Reshaping a minibinder against acyl carrier protein

A phenylalanine stands on a helix of this acyl carrier protein from Acidobacteriota, its ring flanked by a leucine, an alanine and several glutamates. The starting design, an 80-residue minibinder, lay across this site with its second and third helices. The effects described here, structures and outcomes alike, are computed predictions that have not been measured.

Target sequence: MTAEAVLAGIAEVAREHLDWQGPIRREMLLVEDLELDSLRLFTLAAELENHFRIHLYEDEEGELSTVGDLVDLIRSKLGRA

Starting binder: PSPATRRRELDIAEEELKGIIEGAEESILFEPKNTNILRNFLSMLEENREDDPELASSIAVRAVEYAGLVIEHRTRELAQ

Predicted complex (target, then binder):
Amino acid sequence: MTAEAVLAGIAEVAREHLDWQGPIRREMLLVEDLELDSLRLFTLAAELENHFRIHLYEDEEGELSTVGDLVDLIRSKLGRA
Amino acid sequence: PSPATRRRELDIAEEELKGIIEGAEESILFEPKNTNILRNFLSMLEENREDDPELASSIAVRAVEYAGLVIEHRTRELAQ
Repeated sequence: MTAEAVLAGIAEVAREHLDWQGPIRREMLLVEDLELDSLRLFTLAAELENHFRIHLYEDEEGELSTVGDLVDLIRSKLGRA
Repeated sequence: PSPATRRRELDIAEEELKGIIEGAEESILFEPKNTNILRNFLSMLEENREDDPELASSIAVRAVEYAGLVIEHRTRELAQ
């Protein structure tokens, strides 16, 4: 699954479940730019797990800074074969 | 842990999550979308419990953590 397709899925989840109507770009900071508190960040992760049918572990999530980091993590879960 | 111990632990976790969902349906602390996320966690647990019990256990832990975060944030909102 391409990086663009994963990014689009993140944007869909953010729009649908967090009411985020702004841009979603790889360089954006998850906390500062997307304005995610702990509940909203956990909500995003949970909905992405459901959307992509993957699991994101807590220690993996703690290392994420940017949307791009999240895209790369999701791609690693999907592209592992 | 033995397969039997792991199965028992998952049975306990699944029952706990079901109880949390029932409580959430009656609680002012949980909006419908919070409860729907808990139901999704239960669905994911049930889908994986036989084929990947370690993943199912991890899902159960995350679900309990989510419920706790919802309660914490709602309690702060109500106290302010």

Each mutant was built on the baseline, meaning the best design up to that point, and compared with it.

The first mutant put phenylalanine in place of Tyr66, and predicted engagement of the target intensified. Both rings, on the binder's third helix, rested against the target's Leu39 and Phe42. The tyrosine hydroxyl had no evident partner, so removing it probably suited these nonpolar neighbors. Elsewhere, binder Ser58 reached target Tyr57, while binder Ile37 left target Thr43. This mutant became the baseline.

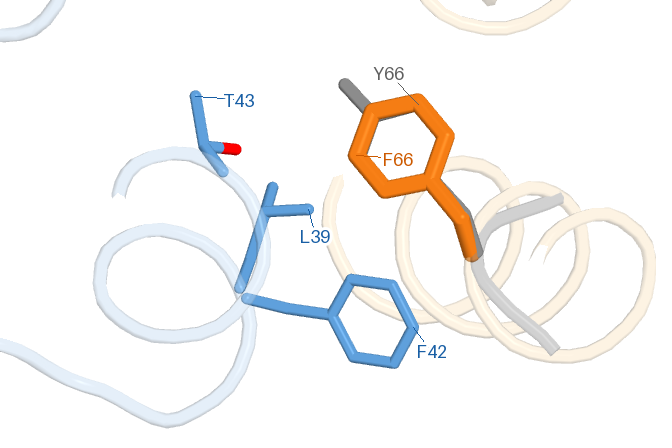
Phenylalanine in place of Tyr66, with the old side chain in gray, the new one in orange, and the target's Leu39, Phe42 and Thr43 in blue. The close-ups each come from a single predicted structure, whose polar contacts are dashed; some don't hold up in repeat predictions, and the text doesn't count them.

Isoleucine in place of Arg62 was expected to lower affinity sharply. This third-helix arginine had lain against the target's Phe42 while forming salt bridges with its Glu49 and Glu61. Isoleucine offers hydrocarbon but neither the reach nor the charge, a likely reason that the mutant could not be placed reliably on the target.

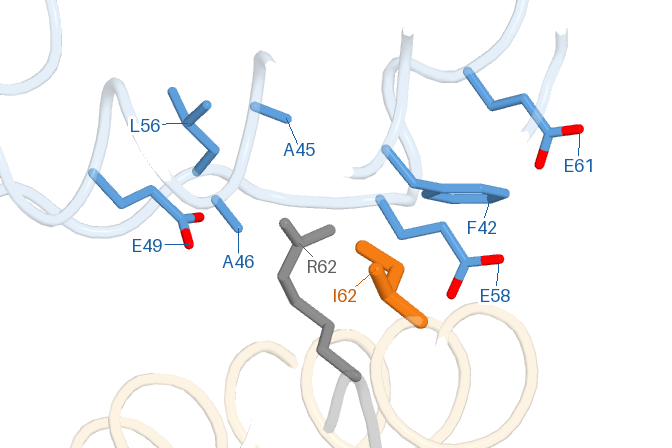
Isoleucine in place of Arg62, with target residues including Phe42, Glu49 and Glu61.

For tryptophan in place of Glu65, the prediction in a word was worse. The glutamate, also on the third helix, had touched the target's Phe42 but sat near the like charge of its Glu58. Tryptophan removed that repulsion and contacted both residues, so the contacts do not explain the decline. Its bulky ring may have been awkward to accommodate.

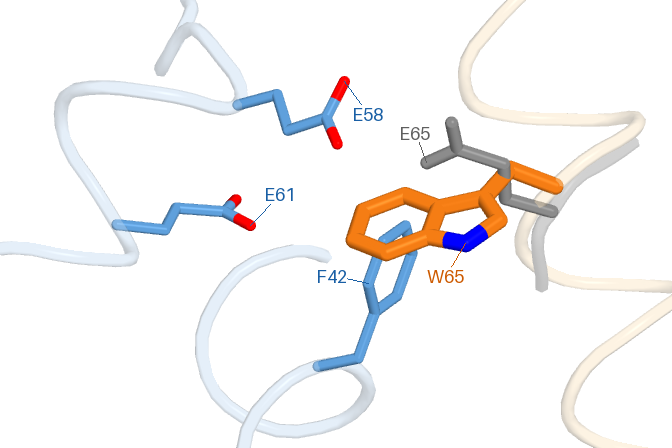
Tryptophan in place of Glu65, beside the target's Phe42, Glu58 and Glu61.

Histidine in place of Asn40, histidine in place of Arg62 and serine in place of Glu65 were together thought to leave the binder far less able to bind. No dependable arrangement of the complex emerged. Asn40, on the second helix, had only grazed the target's Asn50, whereas Arg62 had supplied salt bridges that a short, mostly neutral histidine would struggle to replace. That made position 62 the chief suspect, though the substitutions were not separated.

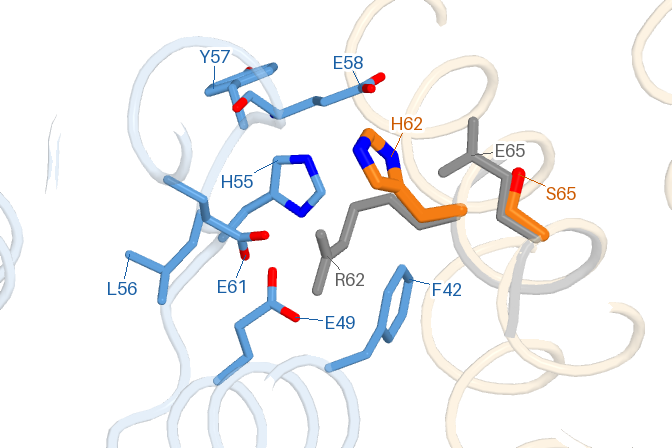
Histidine in place of Arg62 and serine in place of Glu65, laid onto the earlier design's pose near the target's Phe42, Glu49, Glu58 and Glu61.

With valine in place of Phe41 and leucine in place of both Arg62 and Phe66, binding was expected to fall far below the baseline. Again the binder's placement was uncertain. Phe41, on the second helix, had covered the target's Phe42 and Ala46. The mutant thus gave up both the aromatic rings and the positive charge gathered around target Phe42, and any of these losses could have mattered.

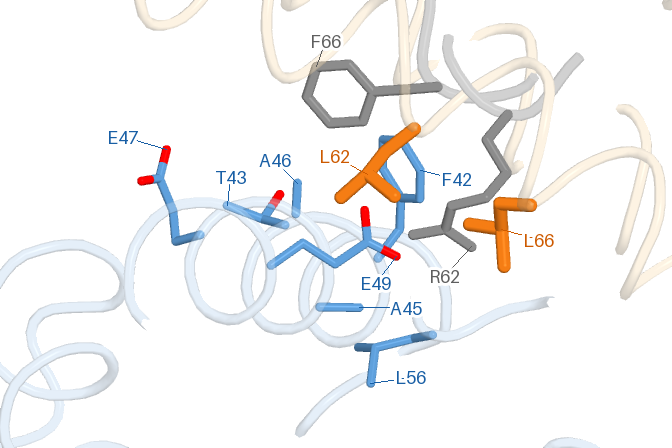
Leucine in place of Arg62 and Phe66, with target residues including Phe42, Ala46 and Glu49.

Arginine in place of Met44 strengthened predicted engagement of the target. From the second helix, methionine had only brushed the target's Ile54. Arginine lay along the target's Glu49, formed a salt bridge with it and hydrogen-bonded to its His55, so a long, positive side chain seemed well matched to this acidic spot. Binder Arg62 and Leu69 also picked up target Leu56 and Ser38, respectively. Arg44 joined Phe66 in the baseline.

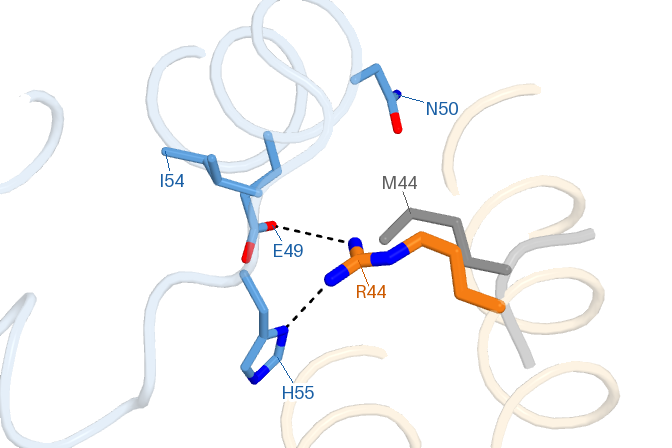
Arginine in place of Met44, beside the target's Glu49, Asn50, Ile54 and His55.

Tyrosine in place of Phe41, aspartate in place of Arg44 and serine in place of Glu65 were jointly expected to lower affinity. Tyr41 kept the target's Phe42 but lost its Ala46, and Ser65 made only faint contacts. Asp44 still touched the target's His55, but the salt bridge to its Glu49 was gone, as was the hydrogen bond from binder Ser58 to target His55. Reversing a charge near a glutamate was a plausible cost, though not one tested alone.

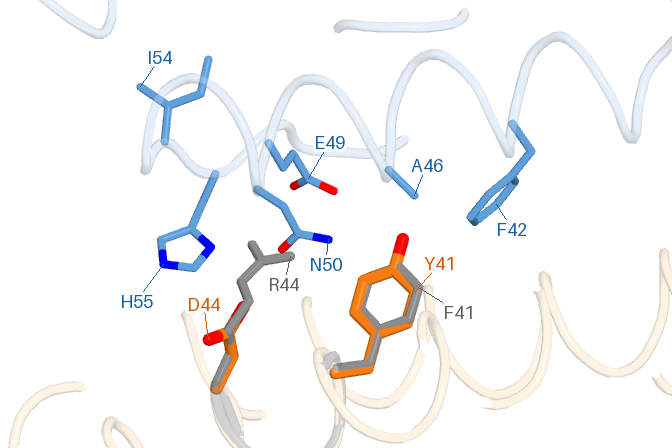
Tyrosine in place of Phe41 and aspartate in place of Arg44, near the target's Phe42, Ala46, Glu49 and His55.

Glutamine in place of Ile37 could be summed up as much worse in the model. The isoleucine, on the second helix, had leaned on the target's Glu47, whereas glutamine met its Ala46. Binder Arg62 and Leu69 lost their contacts with target Leu56 and Ser38, although binder Val70 reached target Leu39. The branched, nonpolar side chain may have helped seat the whole binder, but these modest shifts did not fully explain so large a drop.

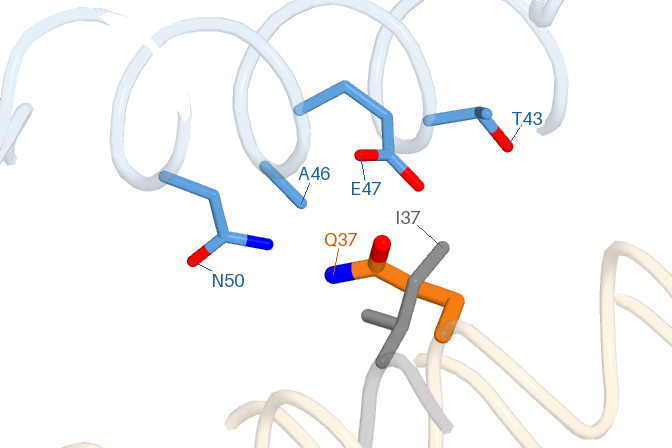
Glutamine in place of Ile37, with the target's Thr43, Ala46, Glu47 and Asn50.

Proline in place of Leu55 was thought to leave the binder much less able to bind. Leucine had rested against the target's His55 and Tyr57, and proline held no lasting contact. Binder Ser58 lost its hydrogen bond to target His55, while binder Asn40 and Phe41 left target Asn50 and Ala46. Proline lacks a backbone amide hydrogen and restricts the chain, so it may have disturbed the early part of the third helix as well as removing a contact.

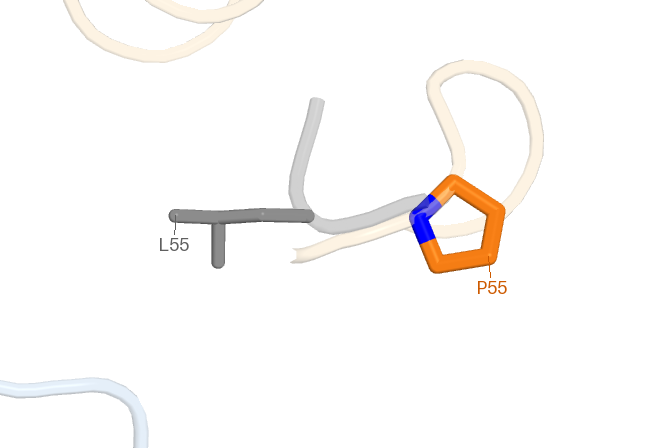
Proline in place of Leu55, with the old binder laid onto the new pose and no target residue close enough to be drawn.

Once tryptophan stood in place of Lys33, tyrosine in place of Arg44 and aspartate in place of Phe66, expected binding decreased steeply. The model found no trustworthy placement. Lys33, on the second helix, had hydrogen-bonded to the backbone of the target's His17. The mutant also gave up the Arg44 salt bridge and put a negative charge where a ring had met the target's Leu39 and Phe42. Each change could have contributed.

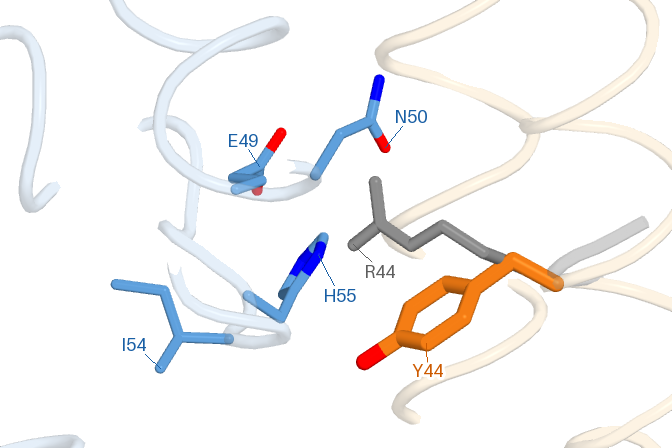
Tyrosine in place of Arg44, laid onto the earlier design's pose near the target's Glu49, Asn50, Ile54 and His55.

With tyrosine in place of Phe41 as the only substitution, modelled engagement increased. The ring still covered the target's Phe42 and Ala46, and its new hydroxyl could hydrogen-bond to the target's Glu49. Further hydrogen bonds linked binder Arg44 to the backbone of target Ile54, and binder His73 to target Ser38. Unlike the hydroxyl at position 66, this one had a partner, which probably explained the opposite preference. Its benefit had been hidden in the earlier mutant carrying Asp44 and Ser65. Tyr41 was carried forward.

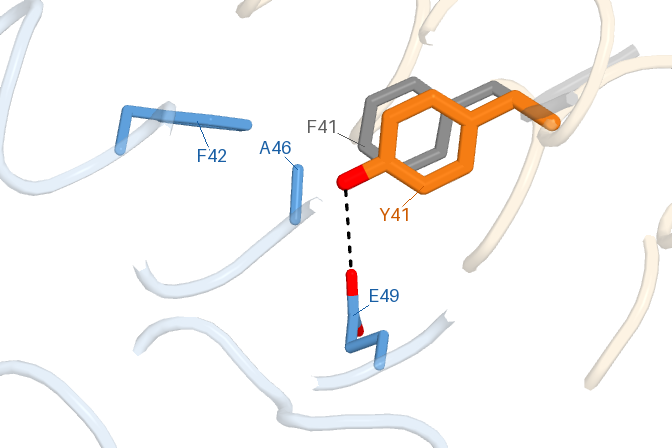
Tyrosine in place of Phe41, beside the target's Phe42, Ala46 and Glu49.

Isoleucine in place of Asn40 was predicted to reduce affinity. It pressed more fully against the target's Asn50 than the asparagine had, but binder His73 lost its hydrogen bond to target Ser38. Covering a polar amide with hydrocarbon may have cost more than the closer contact returned.

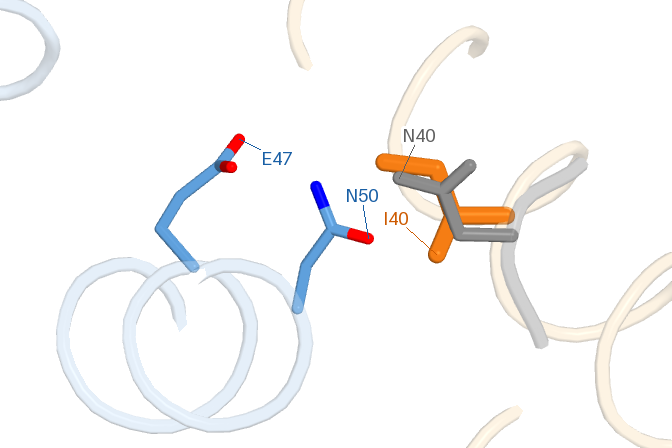
Isoleucine in place of Asn40, near the target's Glu47 and Asn50.

The computed verdict on isoleucine in place of Leu55, alanine in place of Ser58 and asparagine in place of Arg62 was far worse. Ile55 still met the target's His55, but Ala58, also on the third helix, could not hydrogen-bond to it. Asn62 kept the contact with target Phe42 and a hydrogen bond to the backbone of target Leu56, yet lost the salt bridges. Binder Tyr41 also parted from target Phe42 and Glu49. The polar network appeared to unravel, though no single substitution could be blamed.

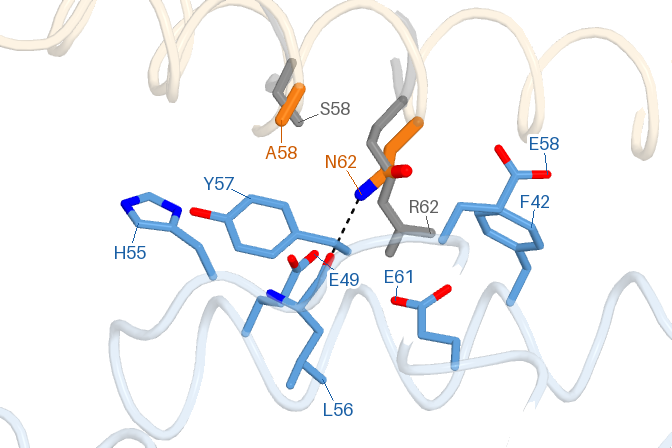
Asparagine in place of Arg62 and alanine in place of Ser58, with target residues including Phe42, Glu49, His55 and Glu61.

Threonine in place of Glu65 was thought to leave the binder about as able to bind as before. It removed the like charge near the target's Glu58 and touched its Phe42, while binder His73 lost its hydrogen bond to target Ser38. These changes may have offset one another, or the repulsion may have been mild. The baseline kept its glutamate.

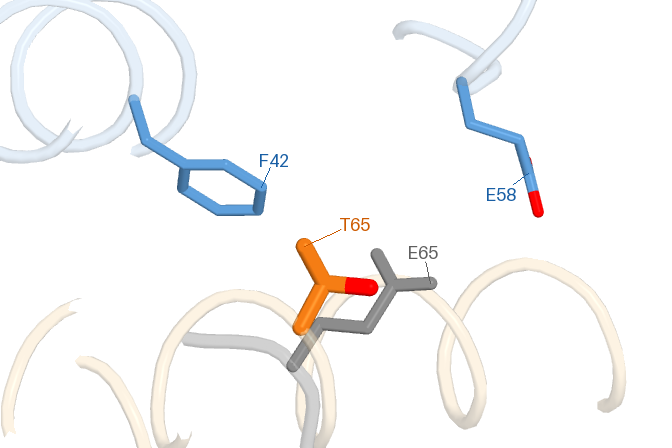
Threonine in place of Glu65, beside the target's Phe42 and Glu58.

With leucine in place of Phe66, binding was expected to decrease relative to the baseline. Leucine retained the target's Phe42 but no longer reached its Leu39. The hydrogen bonds from binder Arg44 to the target Ile54 backbone and from binder His73 to target Ser38 also disappeared. Being nonpolar was apparently not enough without the span of the ring.

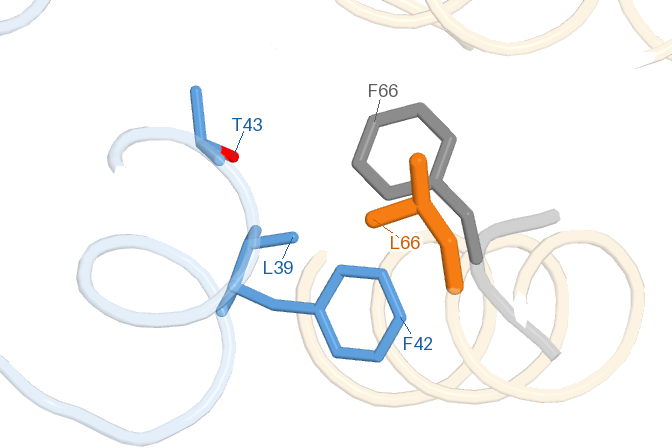
Leucine in place of Phe66, with the target's Leu39, Phe42 and Thr43.

When arginine went in place of Glu22, glutamine in place of Asn34 and methionine in place of Glu65, predicted engagement grew stronger. Position 22, on the first helix, had no persistent target contact before or after, and Gln34, on the second, merely skimmed the target's Leu39. Met65 shed the like charge and lay against the target's Phe42 and Glu58, though binder His73 lost its bond to target Ser38. Flexible methionine may have fitted where tryptophan had not, and the more positive binder may have suited the acidic site. The credit belonged to the set, and all three entered the baseline.

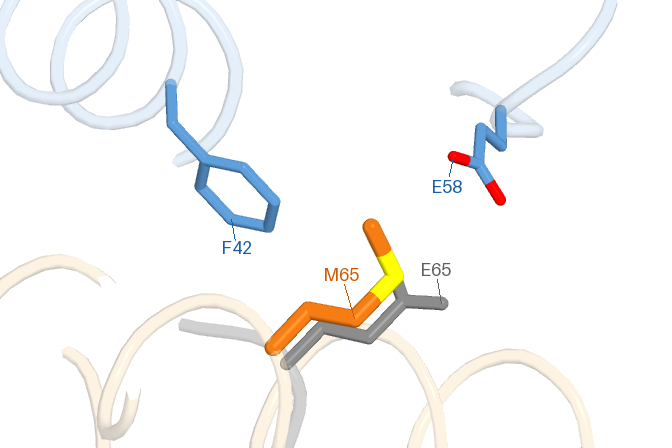
Methionine in place of Glu65, beside the target's Phe42 and Glu58.

Tryptophan in place of Phe66 was expected to weaken affinity greatly. It kept the target's Phe42 and gained a hydrogen bond to its Thr43, but abandoned its Leu39. Meanwhile binder Tyr41 lost target Phe42, and binder Arg44 lost its salt bridge to target Glu49. The larger ring seemed to shift the interface, gaining a local bond at the expense of established contacts.

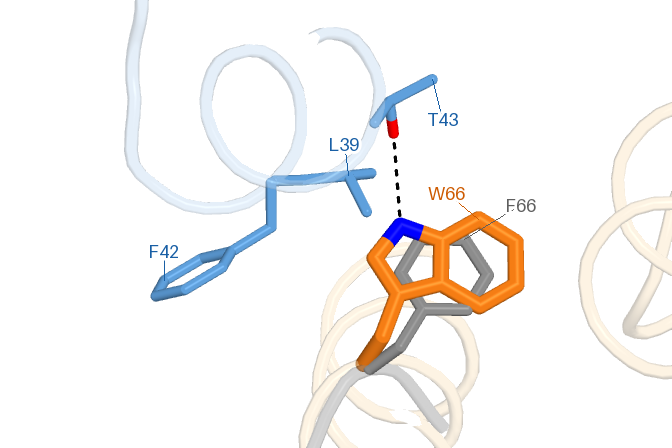
Tryptophan in place of Phe66, with the target's Leu39, Phe42 and Thr43.

Tyrosine in place of Arg62 was, in short, predicted to be much worse. The ring met the target's Phe42 and Tyr57, but gave up the salt bridges to its Glu49 and Glu61 and the hydrogen bond to its Leu56 backbone. Binder Tyr41 and Ser58 lost their hydrogen bonds too. As with isoleucine, a neutral side chain apparently could not replace arginine between these carboxylates.

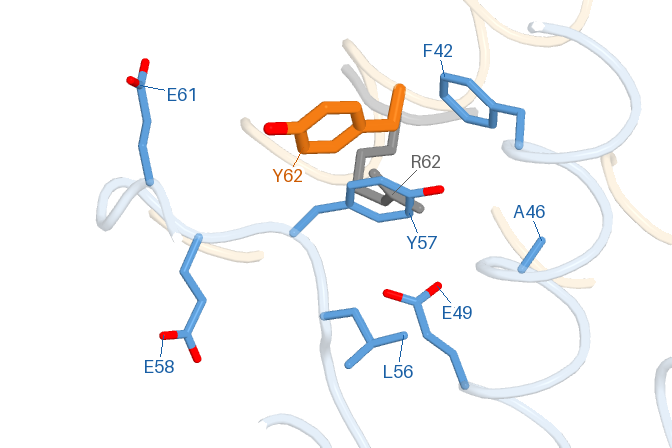
Tyrosine in place of Arg62, with target residues including Phe42, Glu49, Tyr57 and Glu61.

Arginine in place of Lys33, threonine in place of Ile37 and histidine in place of Tyr41 were thought to leave the binder far less able to bind. Arg33 formed a salt bridge with the target's Asp19 and a hydrogen bond to its Glu16 backbone, and Thr37 hydrogen-bonded to its Glu47. His41 kept target Ala46 and Glu49 but lost target Phe42, while binder Arg44 let go of target Glu49 and His55. New polar contacts at the edge seemingly failed to offset losses at the center, although individual effects were not resolved.

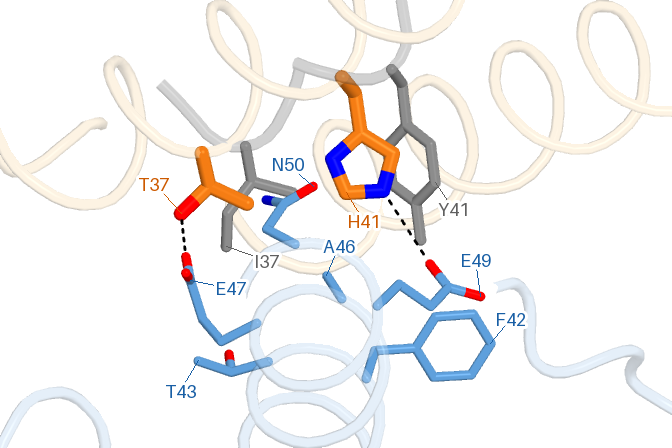
Histidine in place of Tyr41 and threonine in place of Ile37, with target residues including Phe42, Ala46, Glu47 and Glu49.

The best design overall carried Arg22, Gln34, Tyr41, Arg44, Met65 and Phe66. It was predicted to bind far better than the starting design, with a confidently modelled interface.

Final binder: PSPATRRRELDIAEEELKGIIRGAEESILFEPKQTNILRNYLSRLEENREDDPELASSIAVRAVMFAGLVIEHRTRELAQ

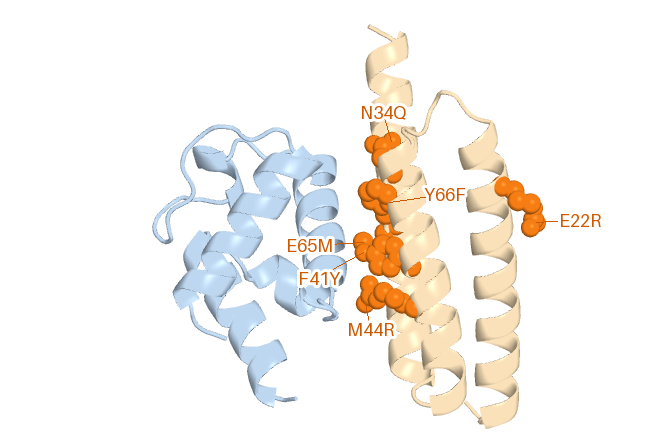
The whole final complex, with the target in pale blue, the binder in pale orange and the side chains that differ from the start as orange spheres.

For this target, the predictions favored nonpolar cover around its Phe42, bordered by partners for its glutamates. At binder position 66, phenylalanine spanned target Leu39 and Phe42 and outperformed tyrosine, leucine and tryptophan. At 41, tyrosine covered target Phe42 and Ala46 while hydrogen-bonding to target Glu49. Arginine was favored at 44, pairing with target Glu49, and especially at 62, bridging target Glu49 and Glu61: every mutant that replaced Arg62 fared far worse.

Around that center, the predictions favored keeping binder Ile37 against target Glu47, Asn40 beside target Asn50, and Leu55 and Ser58 against target His55. Position 65 was more tolerant, accepting threonine and, in combination, methionine. They argued against tryptophan at 65 or 66, glutamine at 37, isoleucine at 40, proline at 55, and any new contact that came at the cost of the arginine salt bridges.